# Single mutations in a minibinder against an antirepressor domain protein

The target was the antirepressor protein C-terminal domain-containing protein.

Target sequence: MKDLSLHQAAQRLGLTRPELIKRMKAAGLLDSNTLPAAPVRDRLYLRAKETSWHHPELGMQYSHSTKVRPAGVAWLADKLGIPRVCPPAVPDRREVG

Starting binder sequence: NSHIMSAQEGREMFLANLSRLRFLVKEIIRLKKEGTDPKRIASLKRQADEILETLDDHDMLDGNDNFEALGITKEQQKELKELEKEYNKQ

Backbone model:
């Protein structure tokens, strides 16, 4: 199972990528740089990915992105209060009169 | 996969994906006007989604300071945003 981009995670949650980022920041899950705000706490669900590359004039350059682990989609839905259509569990037993 | 690539490799990957996305969006629009088989259009949409995911995975969908270092122009960034908008209408 591969980690998801924020684009893929947003699709799974029925949101656009900007909407997901905004809501994650508001919930304290991403910092102002769109990276996991608590990377150790949330490590089962979110991961920071650093991409590095060489520029001949500027030296090492870095770009950072957030990945959502497969278990992170359901976790995000719960954290953000995003209702997903889910059939009710087994109905409560009712005493039939 | 190694995520360490040269600035030149990153720029080439961006430009190739931008060019391919441009073609795919144009082709989807053309085929929809012609009333072509929806399965053909769906196949092209899957390819466009893969391109957008690849760009997002390399932090290339949103404008940031890395674009200048990669040699990607503001006009190319704007074109990508416009293509994404147009694709989302399809």

All structures and all shifts in binding were computational predictions, and none was tested experimentally.

## 1. p.Pro38Lys

In the starting binder, which served as the first working design, p.Pro38Lys replaced a helix 2 proline that had no stable contact with the target. The ranking was essentially unchanged, and proline was kept. The lysine could not be placed reliably, but distance from the interface may explain the indifference.

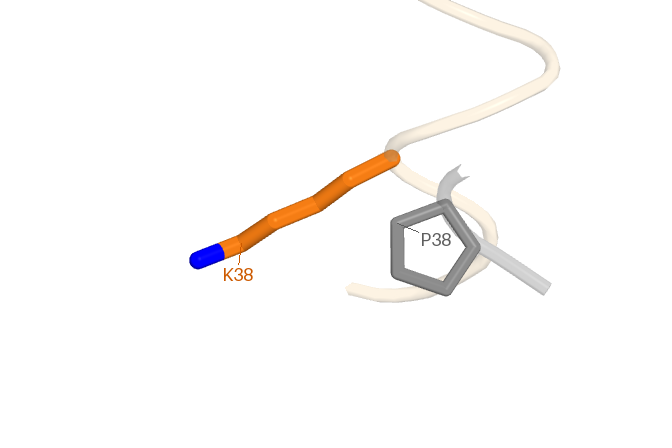
Binder p.Pro38Lys, with the old side chain gray and the new one orange; target residues, blue in other close-ups, are too distant to appear. In every panel, a dashed line is a polar contact in that particular model; the text follows the consensus of the predictions, so the two can differ.

## 2. p.Asp56Thr

The mutation p.Asp56Thr removed a helix 2 aspartate that hydrogen-bonded to the backbone of target His7 and lay against target Arg17 in a salt bridge. The modelled interaction became weaker, so aspartate stayed. The position of the threonine was uncertain, although a neutral side chain presumably could not replace the charge pairing.

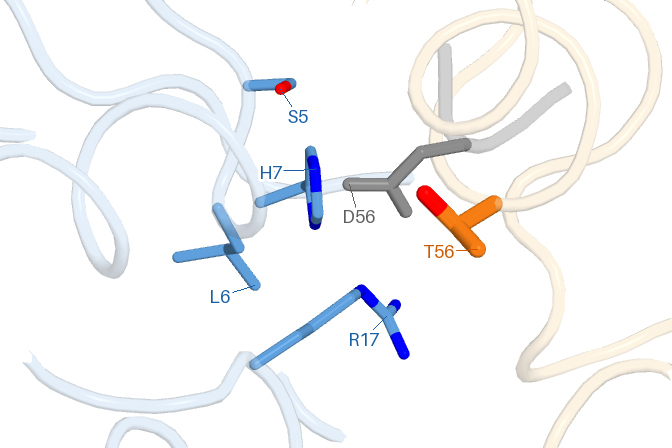
Binder p.Asp56Thr with target Ser5, Leu6, His7 and Arg17.

## 3. p.Asp59His

Binder Asp59, a loop residue resting against target Ser63, was changed to histidine. This variant ranked about level with the working design and was not adopted. No dependable geometry emerged for the histidine, but the result suggested that the negative charge offered little net benefit here.

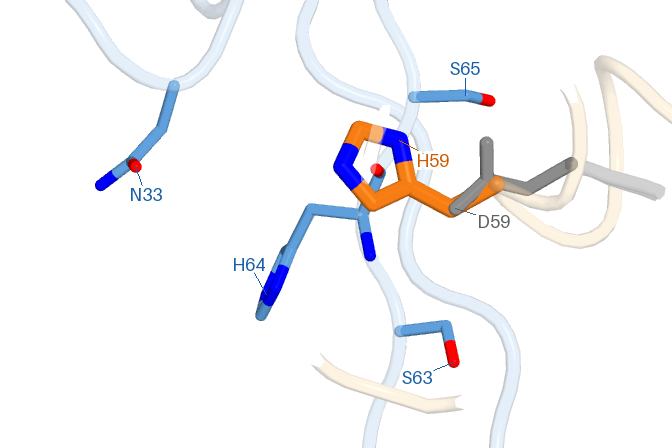
Binder p.Asp59His with target Asn33, Ser63, His64 and Ser65.

## 4. p.Asn66Tyr

In helix 3, p.Asn66Tyr replaced an asparagine that touched target Trp53 and hydrogen-bonded to target Ser63 and the Tyr62 backbone. The modelled interface neither improved nor deteriorated appreciably, and asparagine was retained. Tyrosine leaned on target Trp53 and Ser63 without those hydrogen bonds, so aromatic packing may have offset their loss.

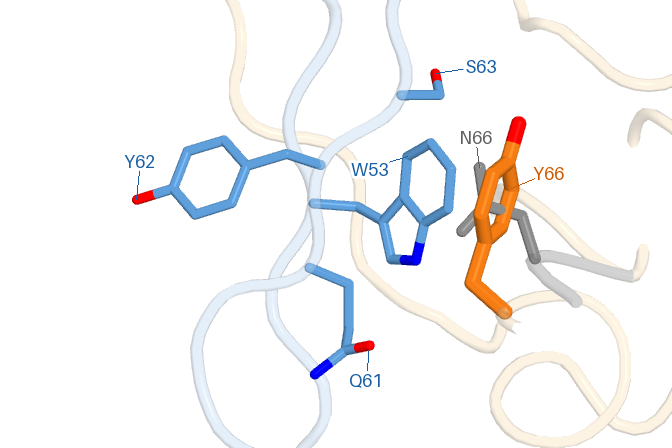
Binder p.Asn66Tyr with target Trp53, Gln61, Tyr62 and Ser63.

## 5. p.Glu53Asn

Binder Glu53 in helix 2, which contacted and hydrogen-bonded to target Gln8, was changed to asparagine. The variant ranked far higher and became the working design. Asparagine stayed against target Gln8 but hydrogen-bonded to target Ser5 instead, while binder Asp49 gained contact with target Gln11. The shorter, neutral amide probably let the helix sit more comfortably on this polar surface.

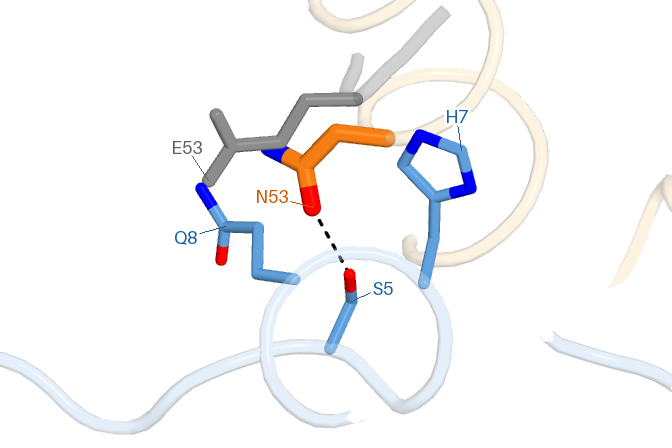
Binder p.Glu53Asn with target Ser5, His7 and Gln8.

## 6. p.Asp56His

Binder Asp56 now touched target Ser5, His7 and Arg17, hydrogen-bonded to the target backbone at Leu6 and His7, and kept its salt bridge. With p.Asp56His, the modelled interface deteriorated sharply, and the mutation was discarded. Histidine had no well-defined placement. Like threonine, it probably could not match a compact carboxylate that engaged both backbone and arginine.

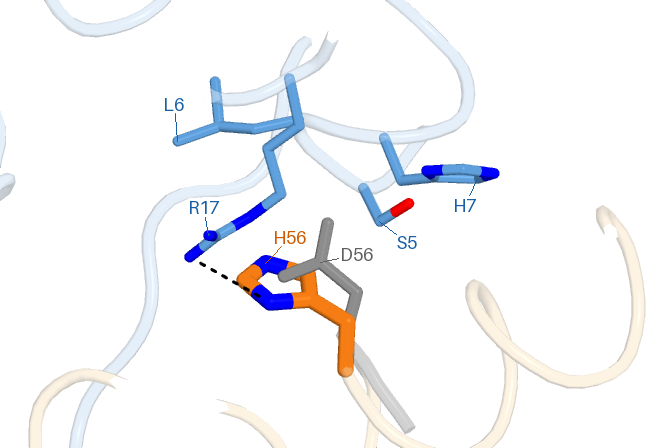
Binder p.Asp56His with target Ser5, Leu6, His7 and Arg17.

## 7. p.Leu70Val

The mutation p.Leu70Val shortened a helix 3 side chain that lay against target Trp53. It ranked lower than the working design and was dropped. Valine still reached the tryptophan, but binder Met5 no longer did. A smaller, β-branched residue may have fitted the hydrophobic cluster around this ring less well.

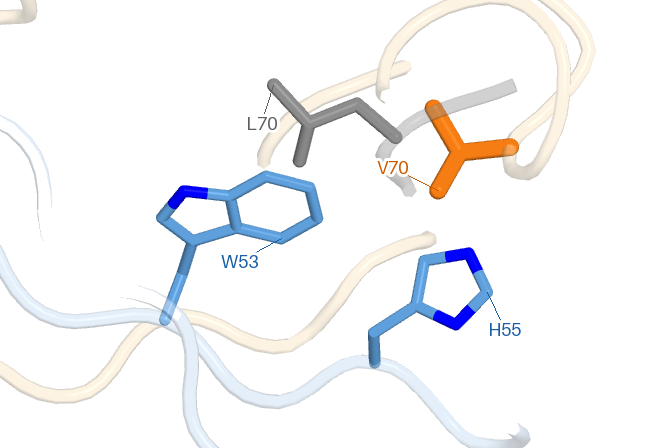
Binder p.Leu70Val with target Trp53 and His55.

## 8. p.Gln90Phe

At the binder's C terminus, p.Gln90Phe replaced a glutamine with no persistent target contact. The modelled interaction weakened, and glutamine was kept. Phenylalanine found no lasting partner either, while binder Met5 and Asp49 lost their packing against target Trp53 and Gln11, respectively. Local contacts did not explain these distant effects.

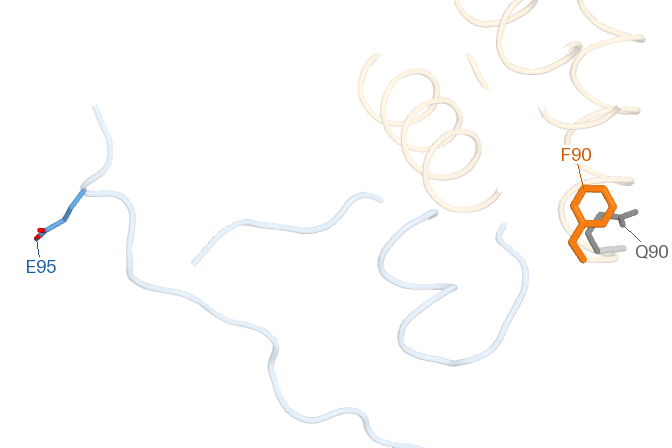
Binder p.Gln90Phe with target Glu95.

## 9. p.Asn88Ser

Binder Asn88 in helix 4, which rested on target Thr16, was changed to serine. The variant ranked lower and was set aside. Serine preserved that contact, and at target Trp53 binder Ala7 gained a contact as binder Met5 lost one. Serine may have matched the threonine's surroundings less closely, but the contacts gave no clear cause.

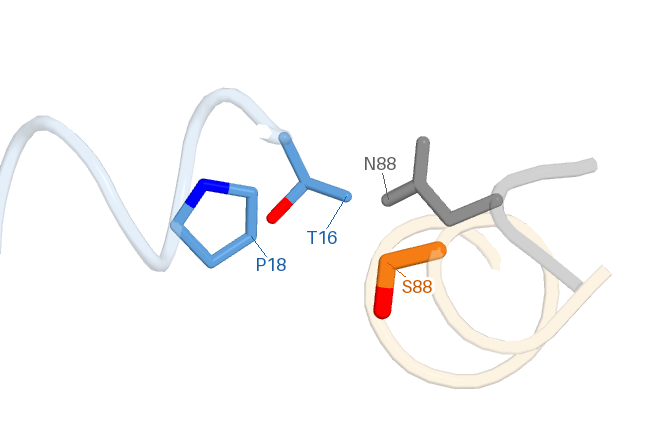
Binder p.Asn88Ser with target Thr16 and Pro18.

## 10. p.Asp49Tyr

In helix 2, p.Asp49Tyr replaced an aspartate that hydrogen-bonded to target His7 and Gln11 and lay against the latter. The modelled interaction became much weaker, so aspartate remained. Tyrosine touched both residues, hydrogen-bonding to Gln11 and making a backbone hydrogen bond with His7. However, binder Asp56 lost its packing and salt bridge with target Arg17, which paired with binder Glu84 instead. The bulky ring probably disturbed this neighboring network.

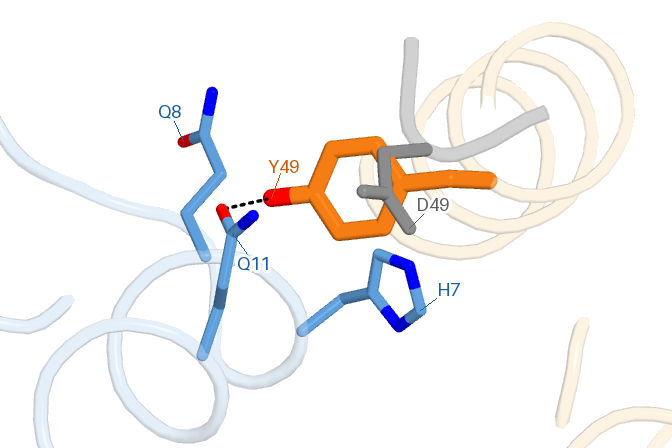
Binder p.Asp49Tyr with target His7, Gln8 and Gln11.

## 11. p.Ile4Leu

Binder Ile4, a loop residue touching target Trp53 and Met60, was exchanged for its isomer leucine. The ranking hardly moved, and isoleucine stayed. Leucine retained only the Met60 contact, suggesting that this position did not need to reach the tryptophan.

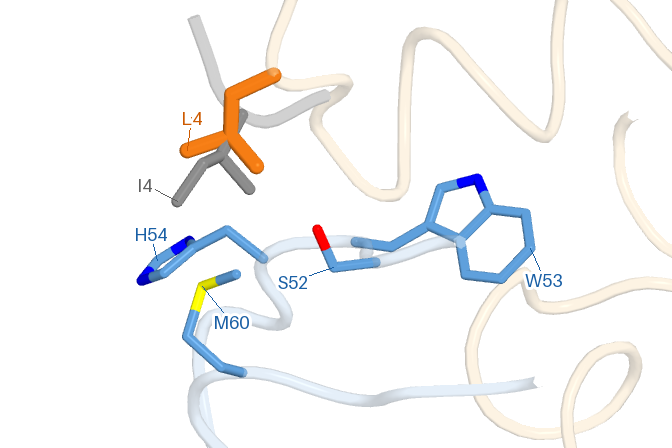
Binder p.Ile4Leu with target Ser52, Trp53, His54 and Met60.

## 12. p.Gly10Met

The mutation p.Gly10Met added a side chain in helix 1, where glycine had only grazed target Trp53. The modelled interface improved greatly, and this variant became the working design. Methionine packed against the tryptophan, as did binder Ala7, although binder Met5 lost that contact. Binder Asp57 also gained a backbone hydrogen bond with target Ser65. The flexible, nonpolar side chain probably filled space beside the indole ring and may have steadied the helix.

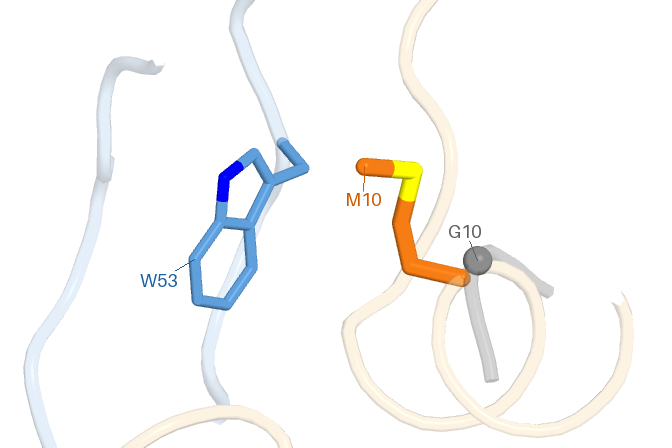
Binder p.Gly10Met with target Trp53.

## 13. p.Leu70Phe

Binder Leu70, still against target Trp53, was enlarged to phenylalanine. The result ranked lower, and leucine was again kept. Phenylalanine reached the tryptophan, but target His55 lost its contact with binder Ala7 and its backbone hydrogen bond with binder Ala69. The bond between binder Asn66 and target Ser63 also disappeared. Together with the valine result, this suggested a site suited to leucine's size and shape.

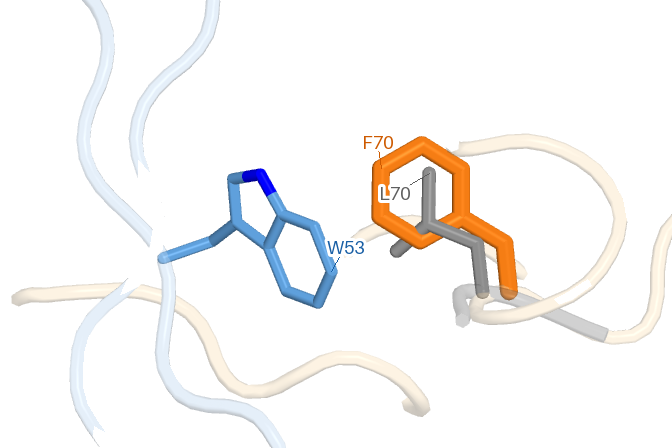
Binder p.Leu70Phe with target Trp53.

## 14. p.Asn88Ile

With p.Asn88Ile, a branched hydrophobic residue replaced the helix 4 amide that contacted target Thr16. The modelled interaction weakened markedly, and the mutation was rejected. Isoleucine touched both target Thr16 and Pro18, so lost contacts did not account for the decline. Since serine also fared worse, asparagine's combination of size and polarity may have mattered.

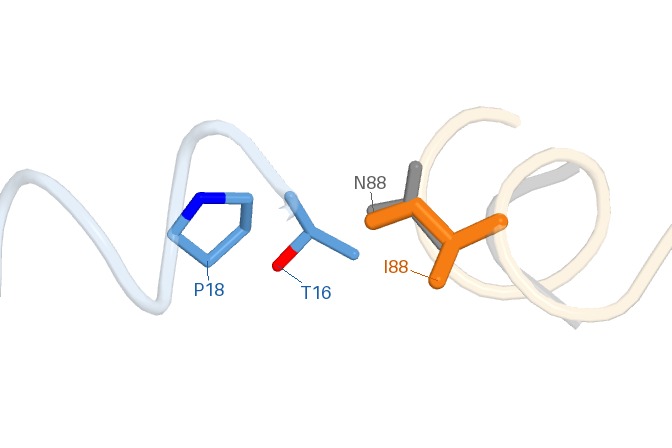
Binder p.Asn88Ile with target Thr16 and Pro18.

## 15. p.Ala69His

In helix 3, p.Ala69His replaced an alanine that touched target Trp53 and made a backbone hydrogen bond with target His55. The variant ranked much the same and was not carried forward. Histidine kept the bond but lay against target Leu58 instead. Binder Asp59 gained contact with target Ser63, while binder Ala7 lost contact with target Trp53. These exchanges may have roughly cancelled.

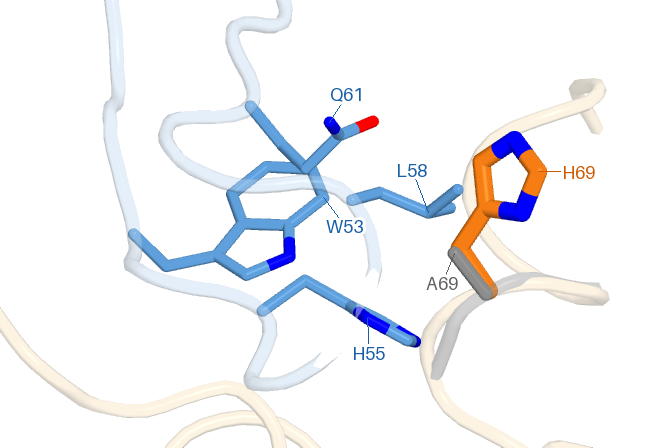
Binder p.Ala69His with target Trp53, His55, Leu58 and Gln61.

## 16. p.Asp62Gln

Binder Asp62, a loop residue salt-bridged to target Arg17, was changed to glutamine. The modelled interface deteriorated severely, so aspartate was retained. Glutamine contacted and hydrogen-bonded to target Thr34, and binder Glu84 formed a salt bridge with the arginine. Neither apparently compensated for removing a negative charge from this loop.

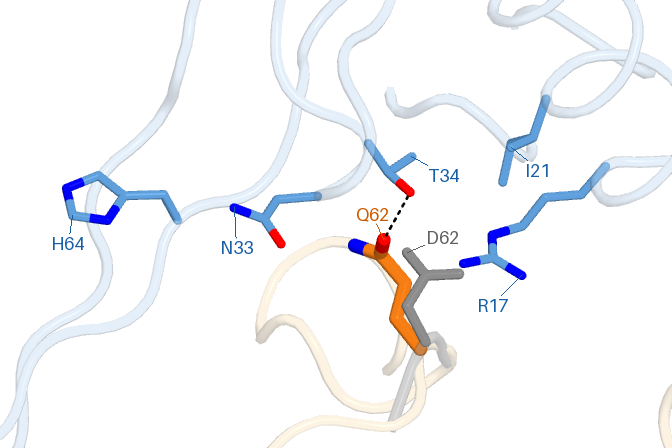
Binder p.Asp62Gln with target Arg17, Ile21, Asn33, Thr34 and His64.

## 17. p.Asp57Gly

The mutation p.Asp57Gly removed a helix 2 aspartate that formed salt bridges with target Lys49 and Lys67 and a backbone hydrogen bond with target Ser65. It ranked far lower and was discarded. Glycine merely brushed target Thr51 and Ser65. Binder Asp49 lost its hydrogen bond to target His7, and binder Asp59 and Asn88 lost contact with target His64 and Thr16, respectively. Lost charge pairing and a more flexible helix probably both contributed.

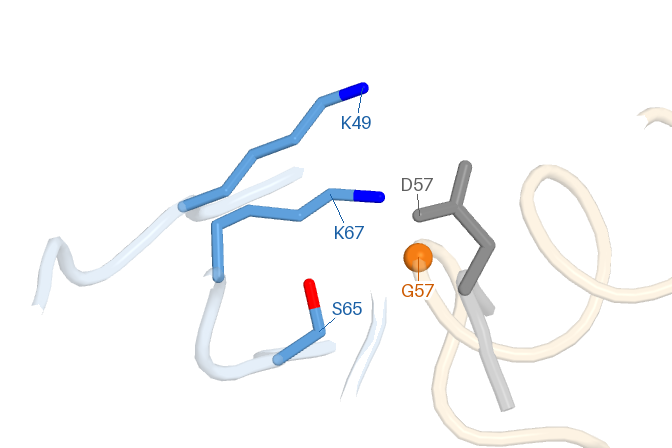
Binder p.Asp57Gly with target Lys49, Ser65 and Lys67.

## 18. p.Asp59Gly

Binder Asp59, whose loop position now brought it against target His64, was changed to glycine. The modelled interaction grew stronger, and the variant became the working design. Glycine made only glancing contact with target His64 and Ser65, while binder Asp62 gained contact with target Thr34. Histidine had also removed the charge, without benefit in the starting design, so reduced bulk or greater backbone freedom seemed the likelier explanation.

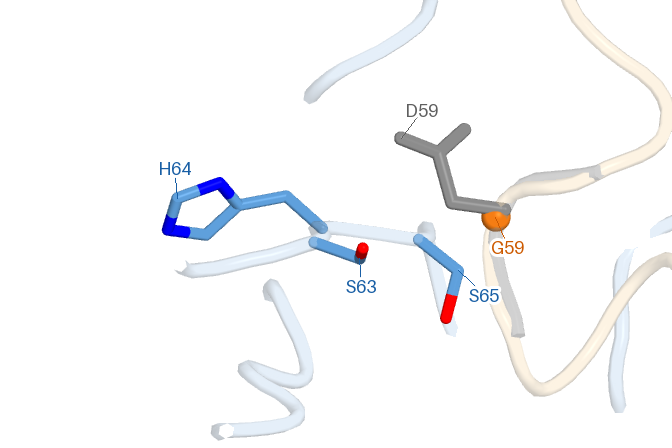
Binder p.Asp59Gly with target Ser63, His64 and Ser65.

## 19. p.Glu84Trp

In helix 4, p.Glu84Trp replaced a glutamate resting on target Pro18. The variant ranked far below the working design and was not kept. Tryptophan lay against target Arg17 and Pro18. New hydrogen bonds joined binder Asn64 to the target Asn33 backbone and binder Asp65 to target Trp53 and Ser63, but binder Asn66 lost its bonds to target Tyr62 and Ser63. The large ring may have forced a less favorable arrangement across the interface.

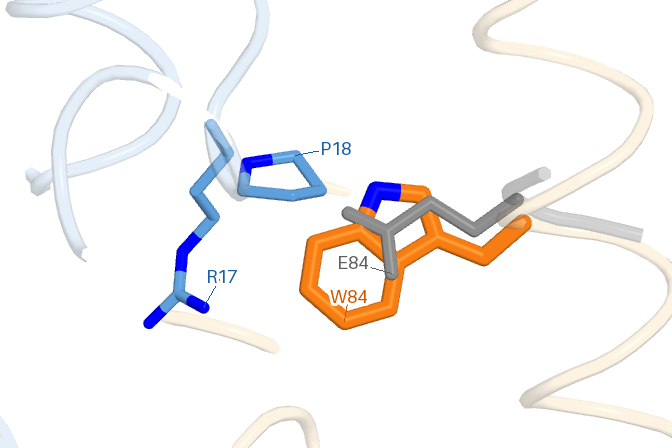
Binder p.Glu84Trp with target Arg17 and Pro18.

## Final design and interface preferences

The best design carried p.Gly10Met + p.Glu53Asn + p.Asp59Gly. It ranked far higher than the starting binder, and its interface was predicted with confidence.

Final binder sequence: NSHIMSAQEMREMFLANLSRLRFLVKEIIRLKKEGTDPKRIASLKRQADEILNTLDDHGMLDGNDNFEALGITKEQQKELKELEKEYNKQ

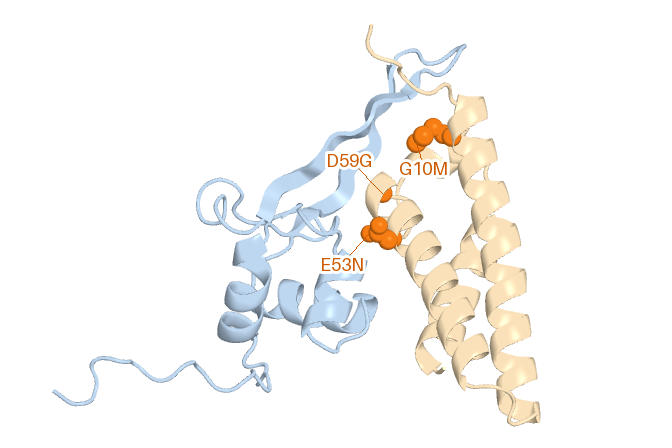
The final complex, with the target pale blue, the binder pale orange and the side chains that differ from the start as orange spheres.

The predictions favored acidic side chains facing the target's basic residues: binder Asp56 and Asp62 at target Arg17, and binder Asp57 at target Lys49 and Lys67. Along target Ser5, His7, Gln8 and Gln11, they favored short hydrogen-bonding residues, namely binder Asp49 and Asn53. Around target Trp53, they preferred well-fitted nonpolar packing from binder Met10 and Leu70, while binder positions 4, 66 and 69 tolerated the alternatives tried. Glycine suited binder loop position 59, and asparagine suited position 88, opposite target Thr16.

The predictions argued against neutralizing the salt-bridging aspartates, resizing binder Leu70, or placing large aromatic residues at binder positions 49, 84 and 90. Added bulk was favored only at binder position 10, where it appeared to fill vacant space beside the target's tryptophan.